Mutations in a minibinder against thioredoxin

The target was thioredoxin from Methanomicrobiales.

Target sequence: MAVKVISFYQEGCMGCEEQTPILREAEKDLGIKIEEIDAVKNPEYIKKYNLRVTPTTIVFDGDEVRERMEGLVHREDLEAAIRRHLTEPLPR

Starting binder sequence: SYDRIIYKLFRKASRELKKIYKRMKRYLVKGGDFLELNQPFNRLAKKYARRLYRYMKRRGISYRAFKRAQRKLYRLMFKEFMKYYDEIKRLR

In silico complex, binder last:
């Protein structure tokens, strides 16, 4: 039942630089952690998750991919995607 | 909105991106990793982000408004970039 969110990035990626503050806002708004992994330094994930571009943000439920967002994602869209898979509604 | 300058810069960036794609197309169709386009794409995205910044800074436009415009320009470029990925997949 554990929702896990990972955003894959690479150094020098402009979309990644813009995505990071949005990830931090989503963490605060949803009360979760969003892990950032350097795809170049961890190349095993490129094939495992078919990474084509950075940033790529994936929402997992256990081992299962539930959401896959390629490119820069606005805060509202990111939070909605994550919220769809949380087991309890977040307090307002 | 700053759509006029955003689309003007996008048209210029699109021409350069197409040239990069054409140079790499045969290589990528033969099984080259699509992530190999990420570096030239990101260099181009940063080039045009800097041009947009200079344009807006000269006119006293706020940094926040610049960032909104820059994100829109980036998304237009990224959308075109993804079209090239789709073409390579069709040709493989």
């Amino acid at each position: 039942m554990a929702v896990k969110v990972i955003s894959f990035y690479q150094e020098g990626c402009m979309g990644c630089e813009e995505q990071t503050p949005i990830l931090r806002e989503a963490e605060k708004d949803l009360g979760i952690k969003i892990e950032e992994i350097d795809a170049v330094k961890n190349p095993e994930y490129i094939k495992k998750y078919n990474l084509r571009v950075t940033p790529t943000t994936i929402v997992f439920d256990g081992d299962e991919v539930r959401e896959r967002m390629e490119g820069l994602v606005h805060r509202e869209d990111l939070e909605a995607a994550i919220r769809r898979h949380l087991t309890e509604p977040l307090p307002r | 909105s700053y759509d006029r300058i955003i689309y003007k810069l996008f048209r210029k960036a699109s021409r350069e991106l197409k040239k990069i794609y054409k140079r790499m197309k045969r290589y990528l169709v033969k099984g080259g990793d699509f992530l190999e386009l990420n570096q030239p794409f990101n260099r181009l995205a940063k080039k045009y982000a800097r041009r947009l910044y200079r344009y807006m800074k000269r006119r006293g436009i706020s940094y926040r408004a610049f960032k909104r415009a820059q994100r829109k320009l980036y998304r237009l470029m990224f959308k075109e970039f993804m079209k090239y990925y789709d073409e390579i997949k069709r040709l493989r």

All structures and binding effects described here were computed, not measured, and would need confirming by experiment.

Trial 1. Asp86→Glu did essentially nothing to predicted binding relative to the template, meaning the best design so far, here the starting binder. Asp86, on binder helix 3, only grazed target Arg52, whereas the longer glutamate formed a salt bridge with it. Binder Asn38 also traded its hydrogen bond to target Gln10 for one to the Arg52 backbone. Exposed salt bridges compete with water, which may explain the lack of benefit. Aspartate was kept.

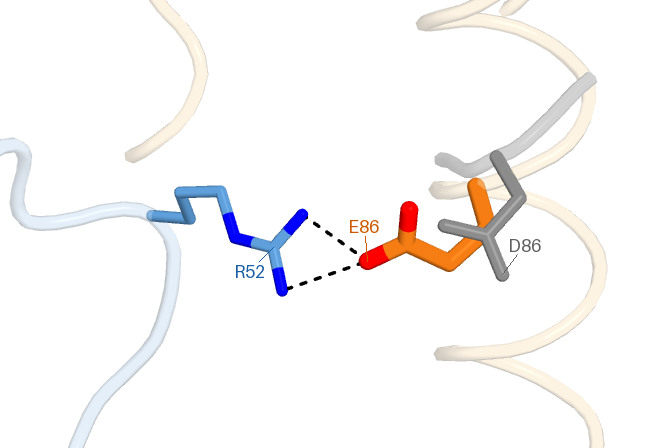
Asp86→Glu beside target Arg52, with the old side chain in gray, the new one in orange and the target residue in blue. In every panel, a dashed line is a polar contact in that particular model; the discussion ignores those that don't recur across predictions.

Trial 2. The prediction placed Gln70→Ser/Tyr74→Val far below the template. Both original helix 3 residues lay against target Met14, and the tyrosine also reached target Gly15 and Leu72. The variant had no reliable bound position. Two shorter side chains probably left this patch uncovered, though their separate effects could not be told apart.

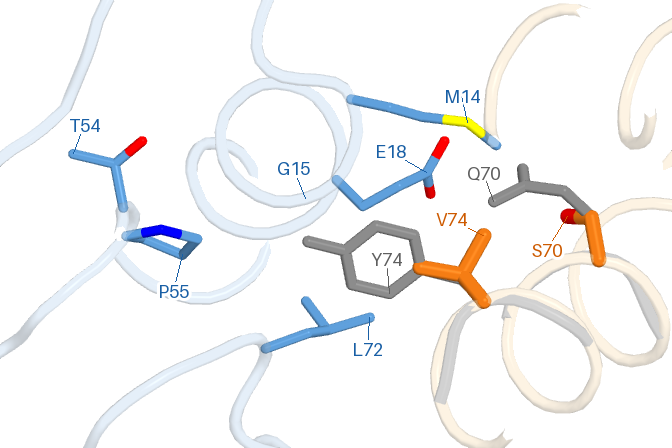
Gln70→Ser/Tyr74→Val laid onto the template's pose, near target Met14, Gly15 and Leu72.

Trial 3. Carrying Leu35→Ala, the binder was predicted to bind far worse than the template. Leu35, on helix 2, nestled among target Ile46, Arg52 and Val53. With alanine, the complex could not be modelled with confidence. A lone methyl group presumably could not fill the space that leucine had occupied.

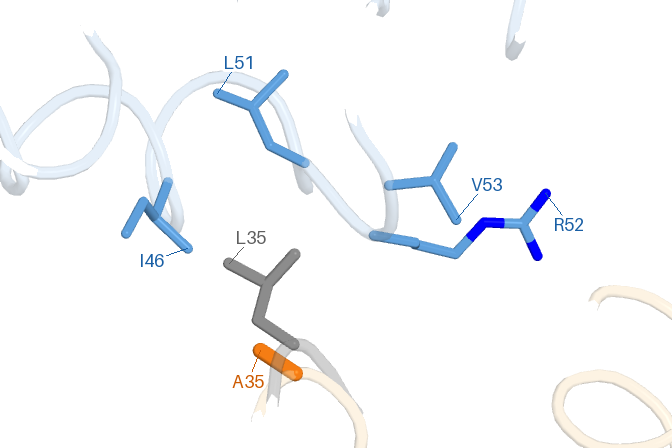
Leu35→Ala laid onto the template's pose, among target Ile46, Leu51, Arg52 and Val53.

Trial 4. The computed affinity of the Leu35→Asp variant came out far behind the template's. Again, no dependable pose emerged. Aspartate is branched like leucine but charged, and stripping it of water beside target Ile46 and Val53 would probably be costly. Together with alanine, it suggested a need for nonpolar bulk here.

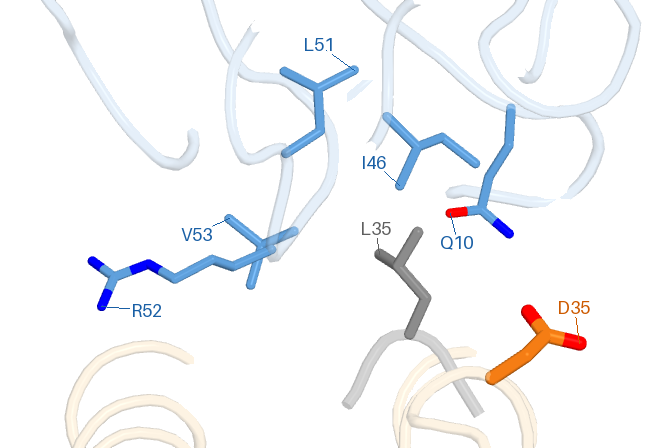
Leu35→Asp laid onto the template's pose, near target Gln10, Ile46, Arg52 and Val53.

Trial 5. Tyr74→Asn greatly reduced predicted binding relative to the template. It removed the ring that had covered target Met14, Gly15 and Leu72, and the binder's placement became uncertain. Changing this position was therefore damaging even with binder Gln70 intact, probably because a small amide offers little surface to methionine and leucine.

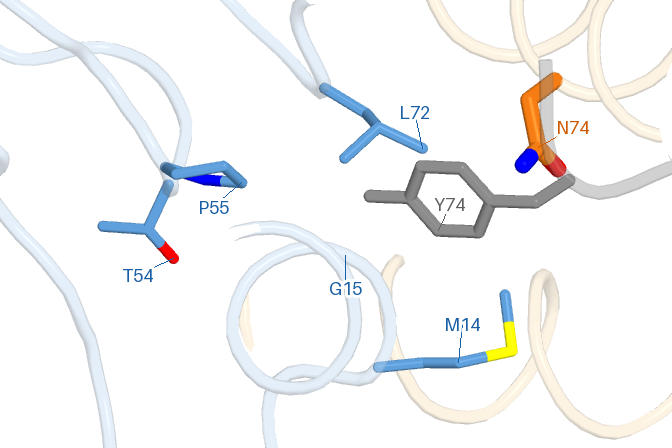
Tyr74→Asn with target Met14, Gly15, Thr54, Pro55 and Leu72.

Trial 6. Modelling put Asp86→Trp below the template. The aspartate had made only glancing contact with target Arg52, and the tryptophan variant gave no trustworthy pose, so the contacts did not explain the loss. Since glutamate had been tolerated, either the bulky ring or the missing negative charge may have been responsible.

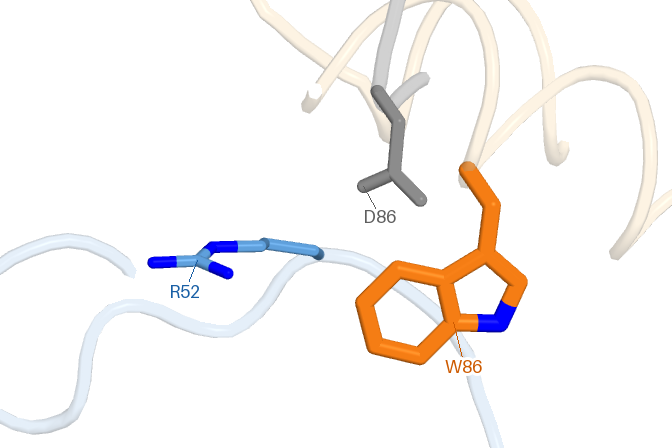
Asp86→Trp beside target Arg52.

Trial 7. With Tyr74→Glu, the binder was expected to bind far worse than the template. No convincing arrangement replaced the tyrosine's contacts with target Met14, Gly15 and Leu72. A negative charge seemed a poor match for this largely nonpolar patch, but neutral asparagine had also fared badly, making loss of the ring the simpler explanation.

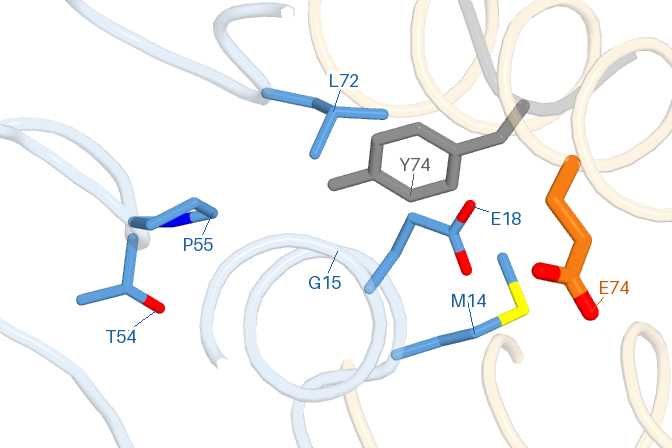
Tyr74→Glu with target Met14, Gly15, Glu18 and Leu72.

Trial 8. The predicted affinity of the Arg75→Lys variant came out about even with the template's. On binder helix 3, either side chain rested against target His74 and hydrogen-bonded to it, suggesting that both long, basic residues could do this job. Elsewhere, binder Asn38 switched partners as in trial 1, and binder Tyr74 lost contact with target Leu72. Arginine stayed in the template.

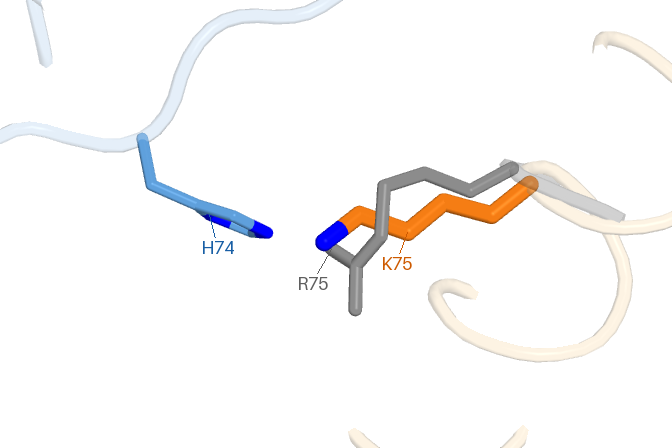
Arg75→Lys beside target His74.

Trial 9. Asn42→Leu/Tyr74→Gln sharply reduced computed binding relative to the template. Asn42, on helix 2, had touched target Cys13 and hydrogen-bonded to the backbone of target Met14, a bond that a leucine side chain cannot make. The variant could not be positioned reliably. Losing the tyrosine's cover of Met14 and Gly15 might alone have explained the drop, so the cost of leucine remained unknown.

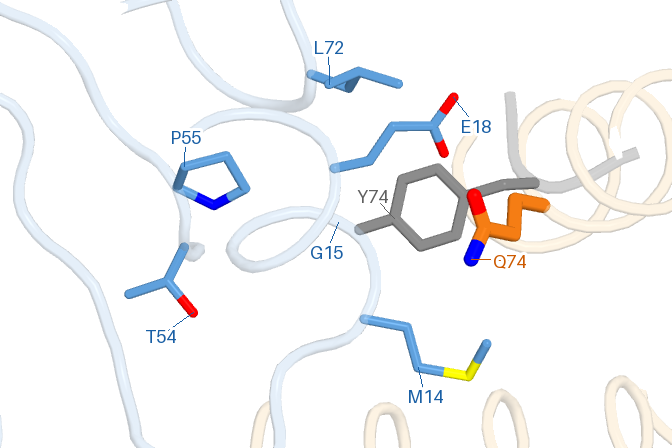
Tyr74→Gln with target Met14, Gly15, Glu18 and Leu72.

Trial 10. The calculation ranked Phe78→Ser below the template. From helix 3, the phenylalanine had spread across target Val53, Glu70 and Gly71, whereas serine merely brushed Gly71. Glycine leaves its backbone accessible to a flat ring, and a short hydroxyl side chain probably could not replace that broad contact.

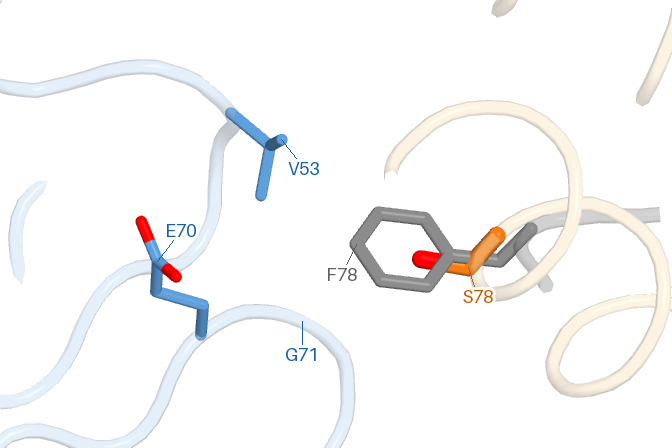
Phe78→Ser with target Val53, Glu70 and Gly71.

Trial 11. Carrying Tyr85→Gln, the binder was predicted to bind far better than the template. The tyrosine, on helix 3, had leaned against target Arg52, while glutamine hydrogen-bonded to that residue's backbone. Binder Tyr74 also gained a hydrogen bond to the backbone of target Gly15, although it lost target Leu72 and binder Arg75 lost its packing against target His74. These two backbone bonds plausibly seated the helix better. Binder Asn38 switched from target Gln10 to Arg52 too, but it had done so without benefit in trials 1 and 8. This variant became the template.

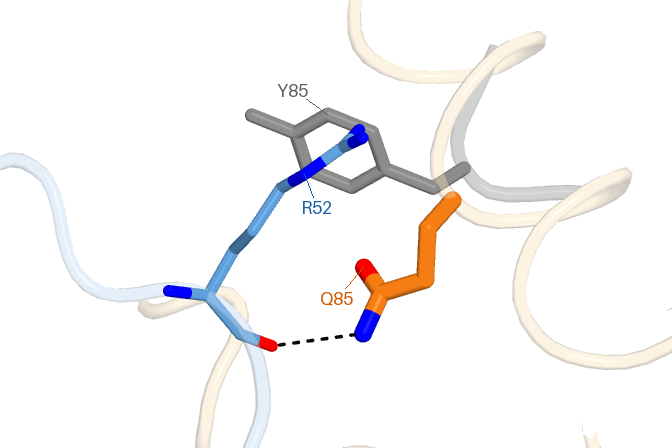
Tyr85→Gln beside target Arg52.

Trial 12. The modelled affinity of the Ala49→Leu/Phe78→Ile variant fell far behind that of the new template. Ala49, on helix 2, had just reached target Met14, and Phe78 had covered target Val53 and Gly71. No bound arrangement was assigned with confidence. Leucine may have crowded Met14, and isoleucine may have been a poor substitute for a flat ring, but neither mutation was tried alone.

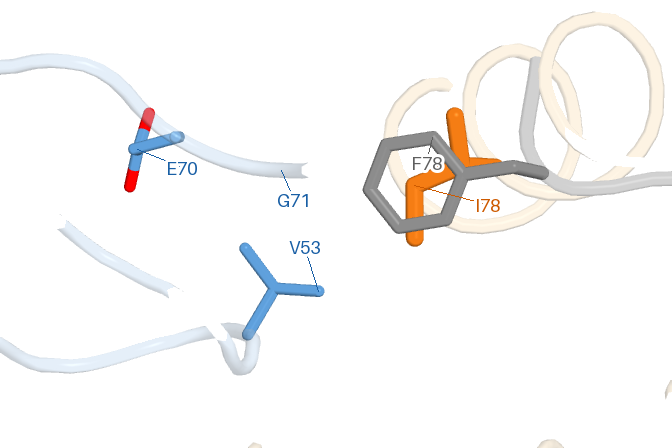
Phe78→Ile with target Val53, Glu70 and Gly71.

Trial 13. Leu35→Glu left predicted binding much weaker than the template's. Leucine had contacted target Ile46, Leu51, Arg52 and Val53, whereas glutamate lay against target Val40 instead. Binder Phe34 picked up three of the abandoned partners, while binder Asn38 and Asn42 lost their packing against target Val53 and Gly12, respectively. As with aspartate, a charged group appeared unsuited to this nonpolar cluster, and the neighbouring ring evidently did not compensate.

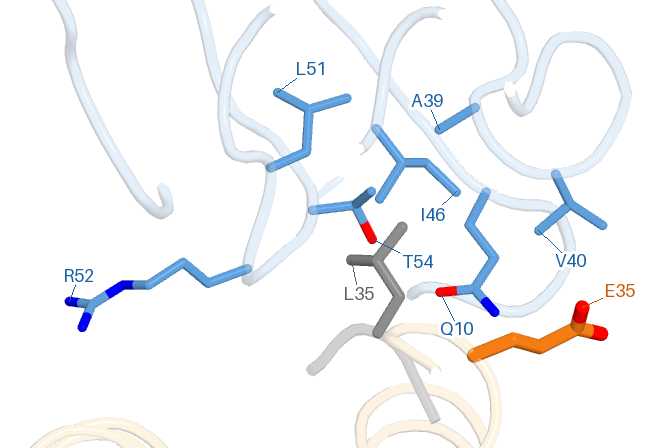
Leu35→Glu with target Val40, Ile46, Leu51 and Arg52.

Trial 14. The prediction placed Phe34→Tyr roughly level with the template. Either ring, projecting from helix 2, rested on target Arg52. The added hydroxyl found no new partner on the target, which probably explained why it mattered so little. Phenylalanine was retained.

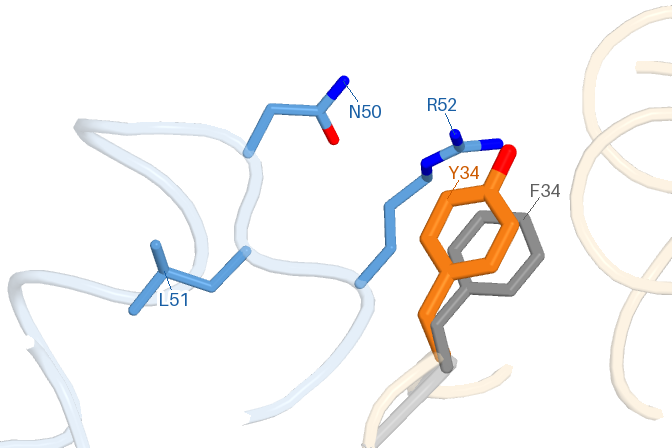
Phe34→Tyr with target Asn50, Leu51 and Arg52.

Trial 15. With Phe81→Leu, the binder was expected to bind better than the template. The helix 3 phenylalanine had only skimmed target Val53, but the smaller leucine packed against it. Binder Asp33, Phe34 and Met82 gained contacts with target Ile46, Leu51 and Glu70, respectively. In exchange, binder Leu35 lost target Arg52 and Val53, and binder Asn38 lost its bond to the Arg52 backbone. Leucine's shape may have let the surfaces settle into a better overall fit. The mutation joined Gln85 in the template.

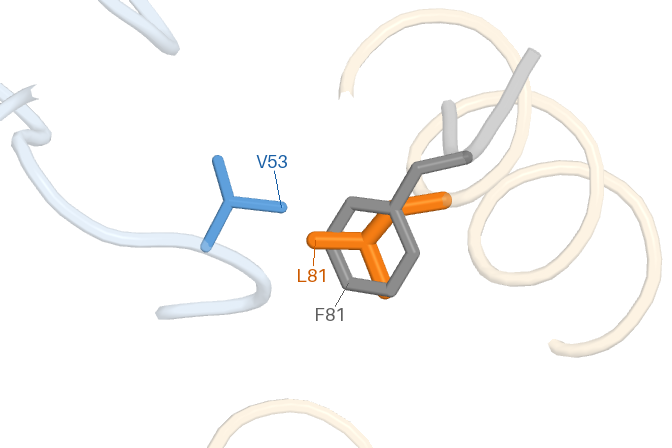
Phe81→Leu beside target Val53.

Trial 16. The computed affinity of the Asn38→Gln/Lys89→Asp variant came out ahead of the template's. Asn38, on helix 2, had been only loosely in touch with the target. Glutamine, one methylene longer, hydrogen-bonded to target Gln10 and to both the side chain and backbone of target Thr54, while resting on Val53. On helix 3, Lys89 had sat at the edge of target Arg52, a like charge, and aspartate formed a salt bridge there. Binder Leu35 gained target Val53 and Thr54, binder Asn42 bonded to target Gln10, and binder Phe34 lost target Leu51. Longer reach and complementary charge were both plausible contributors, but neither was isolated. Both mutations were carried forward.

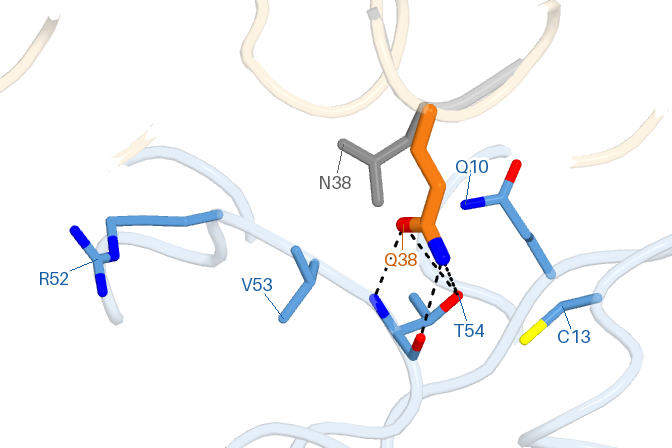
Asn38→Gln with target Gln10, Cys13, Arg52, Val53 and Thr54.

Trial 17. Asn42→Gln/Tyr74→Ser severely reduced predicted binding relative to the updated template. Gln42 kept the contact with target Cys13 but lost target Gly12 and the hydrogen bond to Gln10. Ser74 hardly reached target Met14 and gave up both the packing and the backbone bond at Gly15. Binder Leu35 and Leu81 also lost target Thr54 and Val53, respectively. The result fitted the earlier tyrosine replacements, though the change at position 42 may have added to the loss.

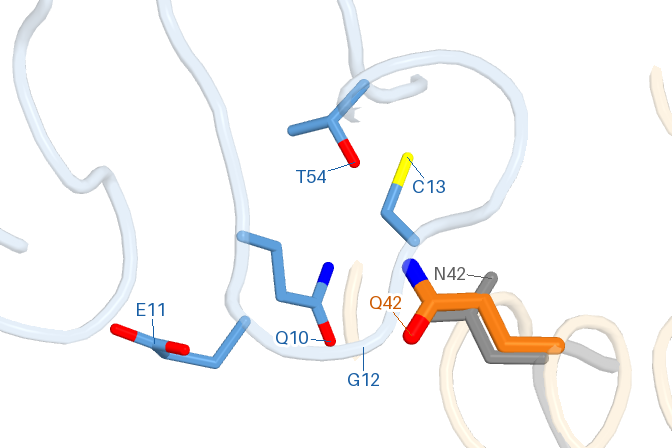
Asn42→Gln with target Gln10, Glu11, Gly12, Cys13 and Thr54.

Trial 18. Modelling ranked Phe34→Trp below the template. The larger ring kept the contact with target Arg52 and added Leu51. However, binder Asp33, Leu35 and Gln85 no longer packed against target Ile46, Thr54 and Arg52, respectively. Tyrosine had been tolerated here in an earlier template, so tryptophan's greater bulk may have disturbed the surrounding fit. The mutation was not kept.

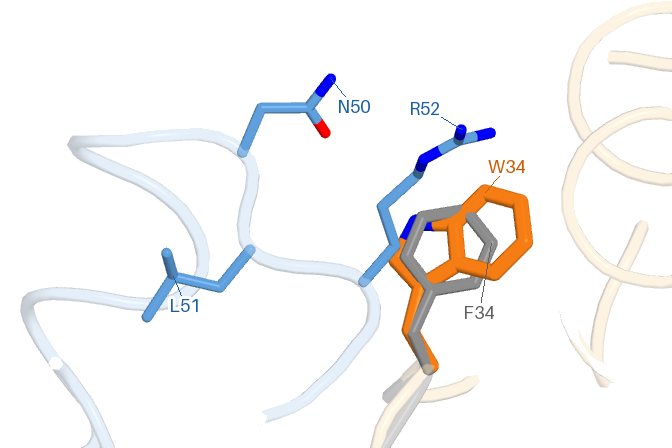
Phe34→Trp with target Asn50, Leu51 and Arg52.

The best design overall came from trial 16 and carried Asn38→Gln/Phe81→Leu/Tyr85→Gln/Lys89→Asp. It was predicted to bind far better than the starting binder, and its interface was modelled with confidence.

Final binder sequence: SYDRIIYKLFRKASRELKKIYKRMKRYLVKGGDFLELQQPFNRLAKKYARRLYRYMKRRGISYRAFKRAQRKLYRLMFKELMKYQDEIDRLR

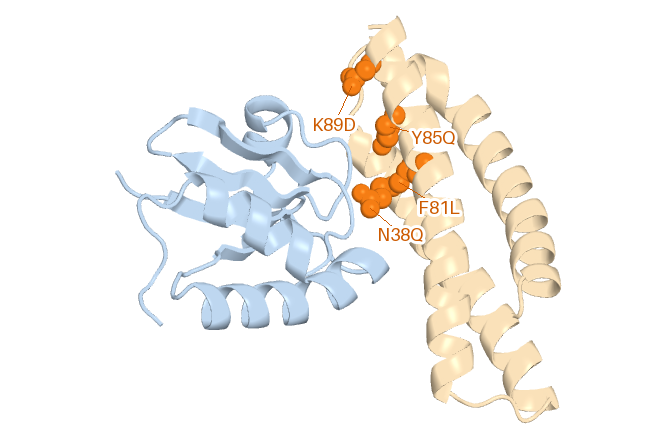
The whole final complex, with the target in pale blue, the binder in pale orange and the side chains that differ from the start as orange spheres.

Taken together, the predictions favored a binder that covered two largely nonpolar patches. Around target Ile46, Val53 and Gly71, they favored leucine at binder position 35, phenylalanine at 78 and leucine over phenylalanine at 81, with Met82 alongside. At target Met14 and Gly15, they favored tyrosine at binder position 74, which supplied both a broad ring and a hydrogen bond to the backbone. Every variant lacking that tyrosine ranked far worse.

Around these patches, the predictions favored polar side chains of suitable reach. The clearest case was glutamine at binder position 85, bonded to the backbone of target Arg52. Glutamine at 38, facing target Gln10 and Thr54, and aspartate at 89, facing target Arg52, were favored as a pair. Either acidic residue served at binder position 86, arginine or lysine at 75, and phenylalanine or tyrosine at 34. Binder Lys67 and Arg71 formed salt bridges with target Glu18 but were never varied, and binder Asn42 was never varied alone, so their importance remained open.

The predictions argued against small or acidic residues at binder position 35, giving up the rings at 74 and 78, and placing tryptophan at 34 or 86.